User: The target is Stage II sporulation protein AC from Bacillota, possibly just one domain of it.

Target sequence: MDHTIALIEKSHNGDKEAREQLVEENIGLIWCVVKRFYGRGIEAEDLFQIGSIGLIKAIDKFDLSYDVKFSTYAVPIE

Starting binder: NDRRDIREMVEGVKVLVNLGLIASGDLRRARRFFRRLEDIADDPGISLAEAIREIGEILAELKEAILRA

Predicted starting complex, target first:
Amino acid sequence: MDHTIALIEKSHNGDKEAREQLVEENIGLIWCVVKRFYGRGIEAEDLFQIGSIGLIKAIDKFDLSYDVKFSTYAVPIE
Amino acid sequence: NDRRDIREMVEGVKVLVNLGLIASGDLRRARRFFRRLEDIADDPGISLAEAIREIGEILAELKEAILRA
Repeated sequence: MDHTIALIEKSHNGDKEAREQLVEENIGLIWCVVKRFYGRGIEAEDLFQIGSIGLIKAIDKFDLSYDVKFSTYAVPIE
Repeated sequence: NDRRDIREMVEGVKVLVNLGLIASGDLRRARRFFRRLEDIADDPGISLAEAIREIGEILAELKEAILRA
């Protein structure tokens, strides 16, 4: 079983440490987004807030019944 | 290159839309955000300053939408 999927399953069953670990392991994606706006007049804190809330919702709402990866929601920016 | 910078910013906001709206099932609003973002990235006449201003408006609307969802 994929490590991230296993953590999501635990999080959905009430494991708050699994939820926190999911955030920690995926927060780098939010930083990749924020970096694209450095010096552009958009506050990094606002972007981080939007991304963090979105990440939490994605974790909480991820549908384990589908055979898809969590990274499908968090497509890398390249 | 301003157009590459605009594209990179647009792609970044798309990640935020995916996380905030697609995962919660608000697909109609997510598609509207995607369309607005692509219009910015594909506009050959848009300046970097205009693109940043429009992206800022989209981000404010996205934040409000995510908090409600």

All structures and binding outcomes here are computed predictions, not measurements.

Binder Gly56, in helix 3, only grazes target Ile42. Suppose Gly56Leu is introduced. What happens to binding?

Advisor: It is predicted to weaken greatly. Leucine does rest against Ile42, but probably needs more room than this spot offers. The starting binder stays.

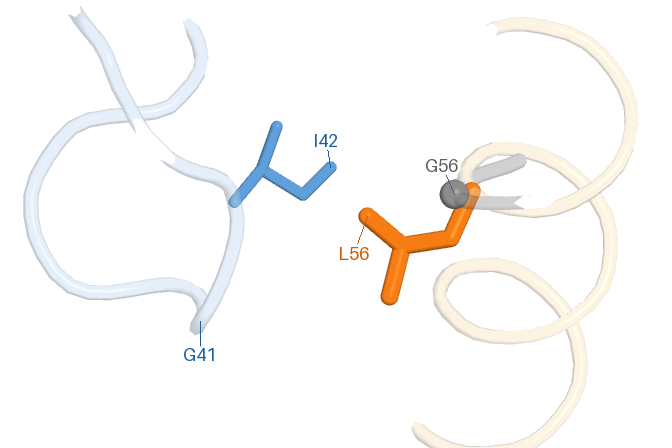
Gly56Leu near target Gly41 and Ile42, with the old side chain gray, the new one orange and target residues blue. Here and below, any dashes link polar atoms that lie close in one sampled model; the description keeps to bonds found in a majority of the models.

User: If we swap in Gly56Ala instead, does the binder hold on any differently?

Advisor: Not really, by prediction. Alanine also meets target Ile42, suggesting that a methyl group fits where leucine's bulk does not. With no gain, glycine stays.

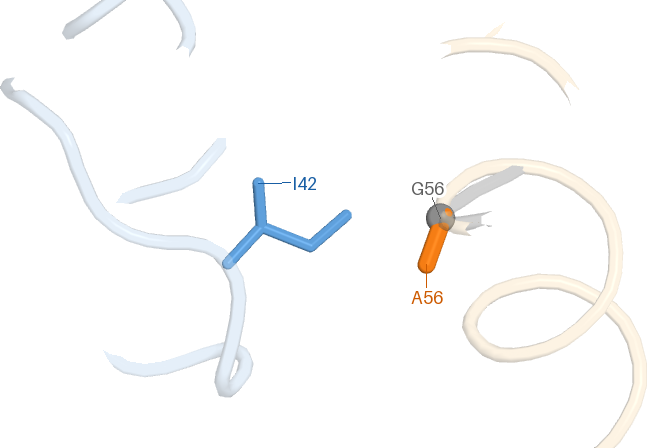
Gly56Ala beside target Ile42.

User: Binder Asp2, at the start of helix 1, has no lasting target contact. Does the Asp2Pro mutant lose affinity?

Advisor: No, predicted affinity rises greatly, making this the best design so far. Pro2 has no lasting contact either, but binder Asn18 gains a hydrogen bond to target Tyr73's backbone, and binder Ile22 meets target Ala58 and Phe62, while some other contacts lapse. Proline may steady the helix's first turn, though the contacts offer no direct explanation.

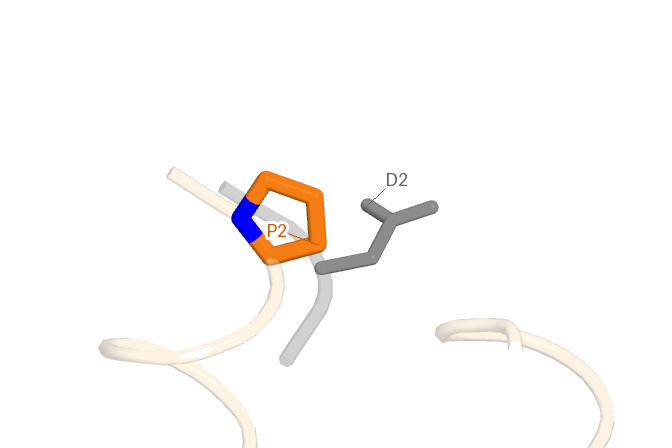
Asp2Pro, with no target residue close enough to draw.

User: Binder Glu8 makes a backbone hydrogen bond to target Arg36, while binder Lys63 forms a salt bridge with target Asp46 and touches Ile50. Suppose we add Glu8Arg and Lys63Arg together. What happens?

Advisor: Predicted binding improves greatly, and both changes join Pro2 in the best design so far. Arg8 keeps the backbone bond and lies against Arg36 despite their like charges. Arg63 still touches Ile50 but trades the salt bridge for a hydrogen bond to target Gln49. Binder Glu11 and Lys14 also reach target Pro76. Broader packing may help, but neither change can be credited alone.

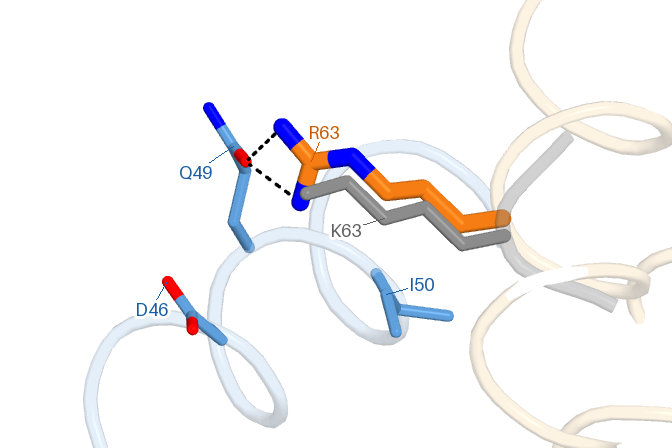
Lys63Arg with target Asp46, Gln49 and Ile50.

User: Binder Gly12 brushes target Val33, Arg36 and Ile77. Does Gly12Met alter the hold?

Advisor: Yes, the predicted hold weakens, so glycine stays. Methionine presses against Val33 and Arg36, and binder Arg8 loses its backbone bond. The long side chain probably crowds a close approach between helices.

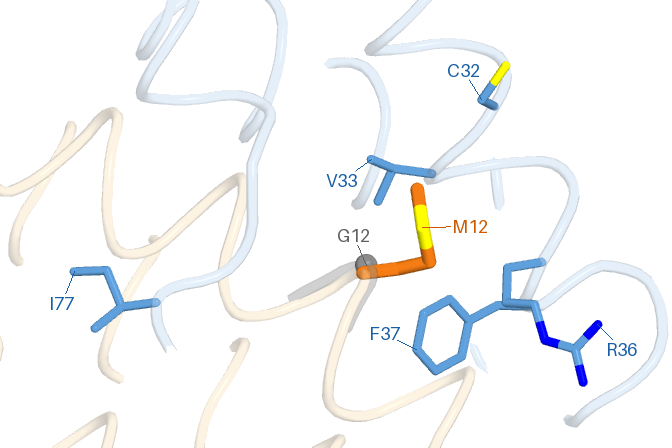
Gly12Met among target Cys32, Val33, Arg36, Phe37 and Ile77.

User: Binder Ala23 touches target Lys57, and binder Ile52 sits against target Arg40 and Ile42. Does the Ala23Ser, Ile52Leu mutant lose affinity?

Advisor: Yes, predicted affinity falls sharply, and both are dropped. Ser23 shifts to target Ala58 and Tyr73, Leu52 keeps only Arg40, and binder Glu11 and Lys14 leave target Pro76. Added polarity at 23 or altered branching at 52 could be responsible.

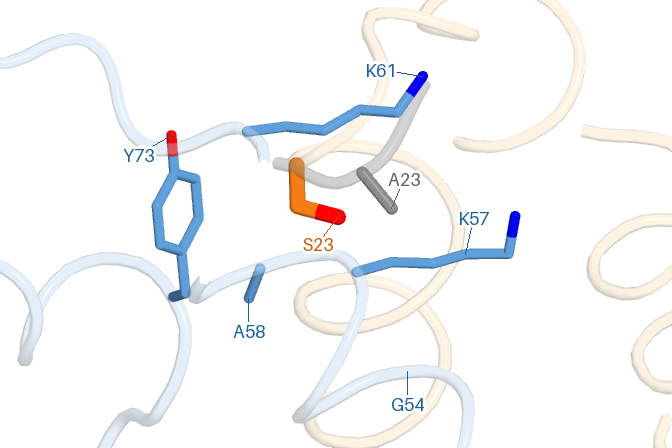
Ala23Ser with target Gly54, Lys57, Ala58, Lys61 and Tyr73.

User: Back at binder Gly12, which skims target Val33, Arg36 and Ile77, suppose we introduce Gly12Ser. What happens?

Advisor: Probably little change in predicted binding, so it is not kept. Serine touches Val33 and Arg36. Binder Arg8 loses its backbone bond here too, so methionine's penalty more likely comes from size than from that bond.

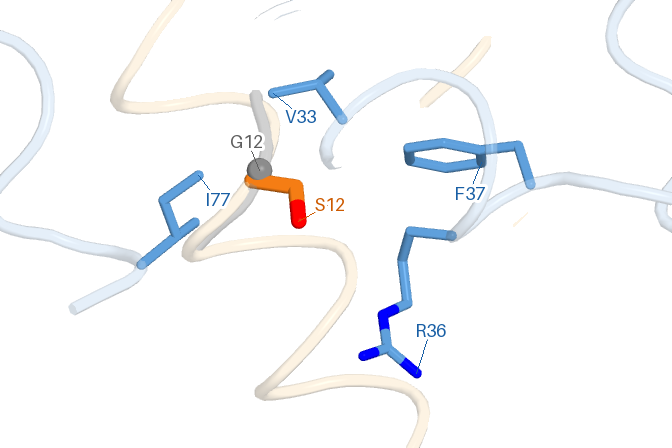
Gly12Ser near target Val33, Arg36, Phe37 and Ile77.

User: Binder Glu11 rests on target Pro76. If we swap in Glu11Asp, is the hold any different?

Advisor: Not really; it is computed to be about the same. Aspartate keeps the charge and still reaches Pro76, so the extra length seems unnecessary. Glu11 stays.

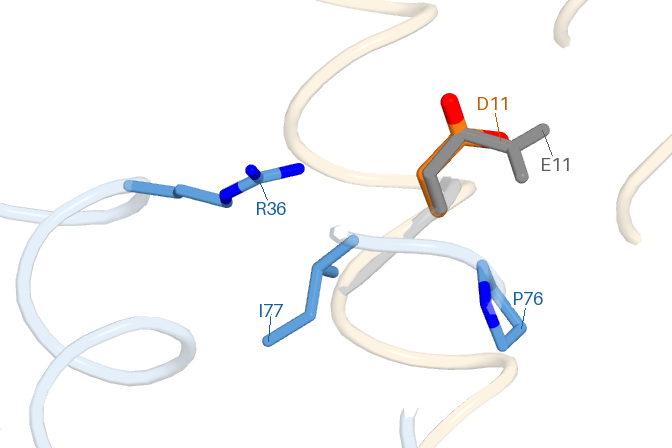
Glu11Asp near target Arg36, Pro76 and Ile77.

User: Does Ala23Glu, replacing the binder alanine against target Lys57, cost affinity?

Advisor: Yes, a large loss is predicted, so alanine stays. Glutamate forms no salt bridge with Lys57 and, like serine, moves to target Ala58 and Tyr73, while binder Glu11 and Lys14 leave target Pro76. A polar group here may unsettle the seating of helix 1.

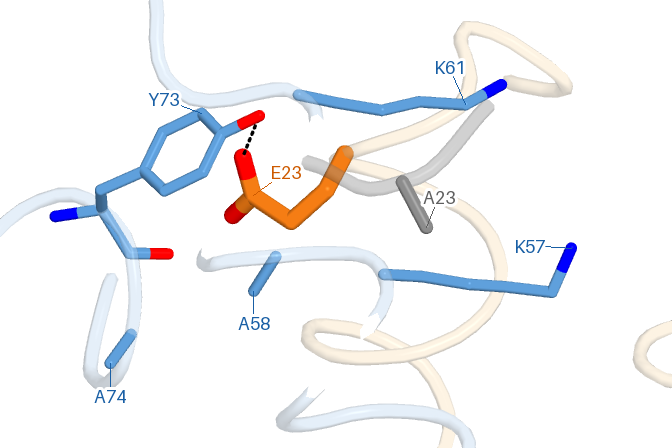
Ala23Glu with target Lys57, Ala58, Lys61, Tyr73 and Ala74.

User: Binder Asp5 forms a salt bridge with target Arg40, and binder Leu59 nestles against target Ile42 and Leu47. Suppose we introduce Asp5Lys and Leu59Ile. What follows?

Advisor: Binding is expected to weaken greatly, and neither is kept. Lys5 puts a positive charge beside Arg40, while Ile59 keeps leucine's partners and adds target Phe37. Repulsion replacing attraction is a plausible cause, but the two changes are not separated.

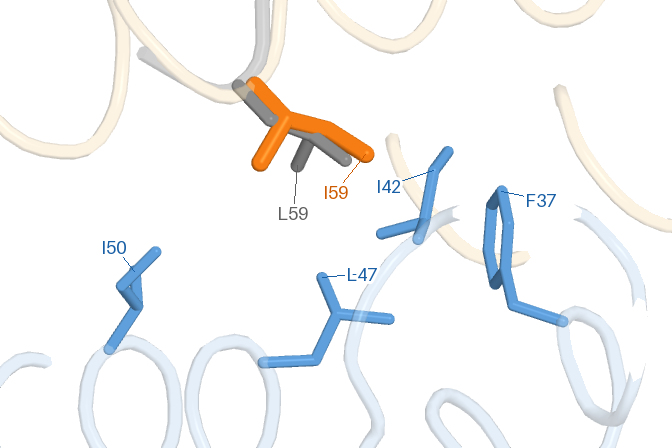
Leu59Ile among target Phe37, Ile42, Leu47 and Ile50.

User: If we swap in Ala23Val, again at the binder position touching target Lys57, does the hold differ?

Advisor: Not really, in the predictions, so alanine stays. Valine keeps Lys57 and adds target Ala58. Compared with glutamate, this suggests a compact nonpolar side chain suits the site.

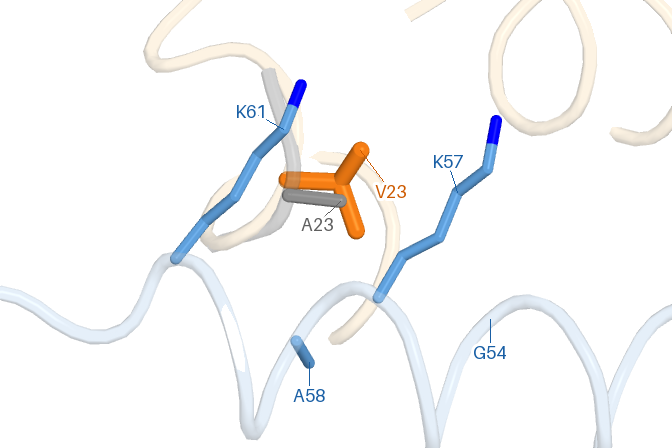
Ala23Val with target Gly54, Lys57, Ala58 and Lys61.

User: Binder Val13 leans on target Phe37. Does the Val13Leu mutant lose affinity?

Advisor: No, predicted affinity is preserved, though some contacts elsewhere lapse. Leucine also meets Phe37, whose ring seems to accept either aliphatic partner. Valine stays.

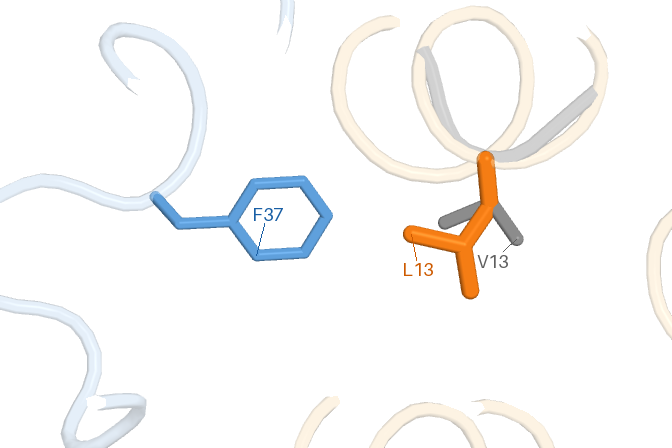
Val13Leu beside target Phe37.

User: Binder Ile66 touches target Ile53 and Gly54 and makes a backbone hydrogen bond to Lys57. Suppose Ile66Phe is introduced. What happens?

Advisor: Predicted binding weakens, so isoleucine stays. The ring adds target Ile50, but the Lys57 bond disappears, as do binder Glu11's and Lys14's contacts with target Pro76. Its bulk may shift the whole binder.

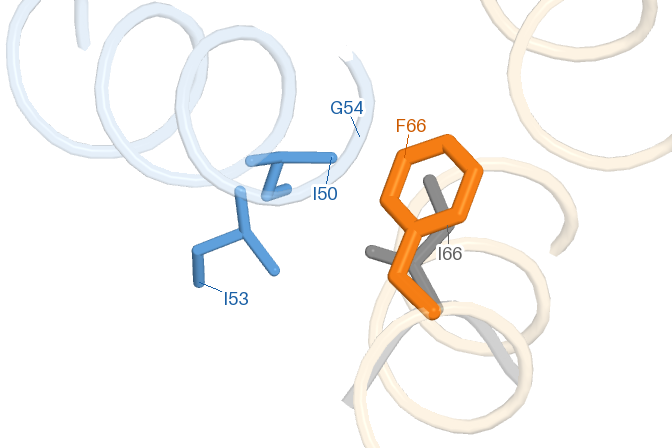
Ile66Phe against target Ile50, Ile53 and Gly54.

User: Binder Asp5 pairs with target Arg40, and binder Ile22 sits against target Ala58 and Phe62. If we swap in Asp5Glu and Ile22His, is the hold different?

Advisor: Yes, it is predicted to be far weaker, and both are dropped. Glu5 preserves the salt bridge, while His22 leaves Ala58 and Phe62 and only grazes target Tyr73. Losing that hydrophobic packing is the likelier cause, though neither change appears alone.

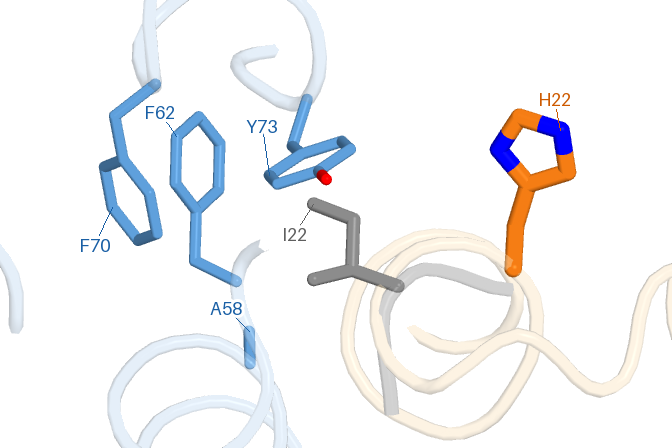
Ile22His near target Ala58, Phe62, Phe70 and Tyr73.

User: Binder Arg8 lies along target Arg36 with a backbone hydrogen bond, and binder Leu19 contacts target Gly54, Leu55 and Tyr73. Does the Arg8Ile, Leu19Tyr mutant lose affinity?

Advisor: Yes, computed affinity drops sharply, so neither is kept. Ile8 touches Arg36 without the bond. Tyr19 leaves Tyr73, hydrogen-bonds to target Asn26 and reaches Leu29, Ile30 and Phe70. Binder Glu11 and Lys14 again leave target Pro76. Tyrosine may displace helix 1, but Ile8 could share the blame.

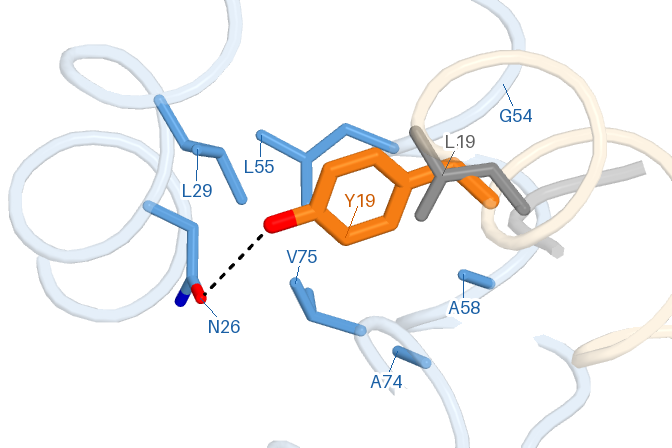
Leu19Tyr among target Asn26, Leu29, Gly54, Leu55, Ala58, Ala74 and Val75.

User: Suppose Ile22Trp replaces the binder isoleucine against target Ala58 and Phe62. What happens to binding?

Advisor: It is predicted to weaken greatly. Tryptophan keeps both partners, but binder Glu11 and Val15 lose target Pro76. Together with the histidine mutant, this suggests that rings fit here less well than isoleucine.

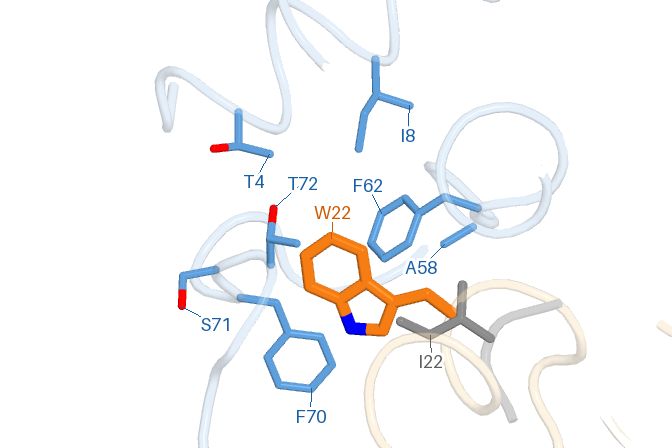
Ile22Trp near target Thr4, Ile8, Ala58, Phe62, Phe70, Ser71 and Thr72.

User: Which design is best overall, and what does this target want?

Advisor: The best carries Asp2Pro, Glu8Arg and Lys63Arg. It is predicted to bind far better than the start, with a confidently modelled interface.

Final binder: NPRRDIRRMVEGVKVLVNLGLIASGDLRRARRFFRRLEDIADDPGISLAEAIREIGEILAELREAILRA

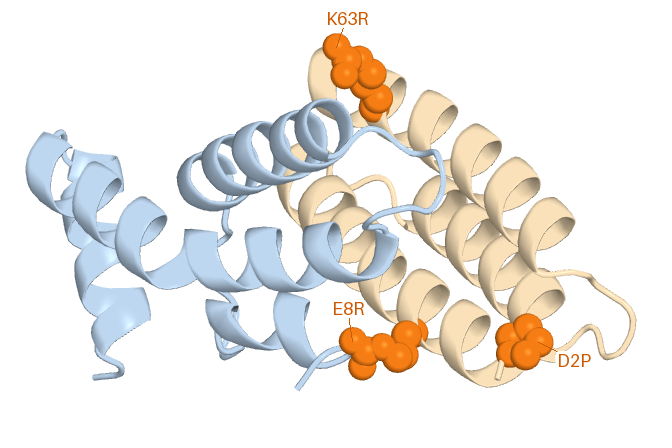
The final complex, with the target pale blue, the binder pale orange and side chains that differ from the start as orange spheres.

The predictions favor a mostly aliphatic face on two binder helices. In helix 1, Met9 and Val13 meet target Phe37, Val15 and Leu16 meet Val33, Leu19 covers Gly54 and Leu55, and Ile22 meets Ala58 and Phe62. In helix 3, Ile52, Ile55, Leu59, Ile66 and Leu67 cover target Phe37, Ile42, Leu47 and Ile53.

Around that face, they favor proline at binder position 2, arginines at 8 and 63 as a pair, and probably an acid at 5 facing target Arg40. Binder Asn18 bonds to target Tyr73's backbone, and the binder's C-terminal backbone bonds to target Lys57. Positions 12 and 56 do best small, and 23 compact and nonpolar.

They disfavor bulk at binder positions 12 and 56, glutamate at 23, and large rings at 22, 66 and possibly 19. Many mutants with weaker predicted binding add local contacts while helix 1 loses touch with target Pro76, so preserving the overall fit appears to matter more than enlarging any one side chain.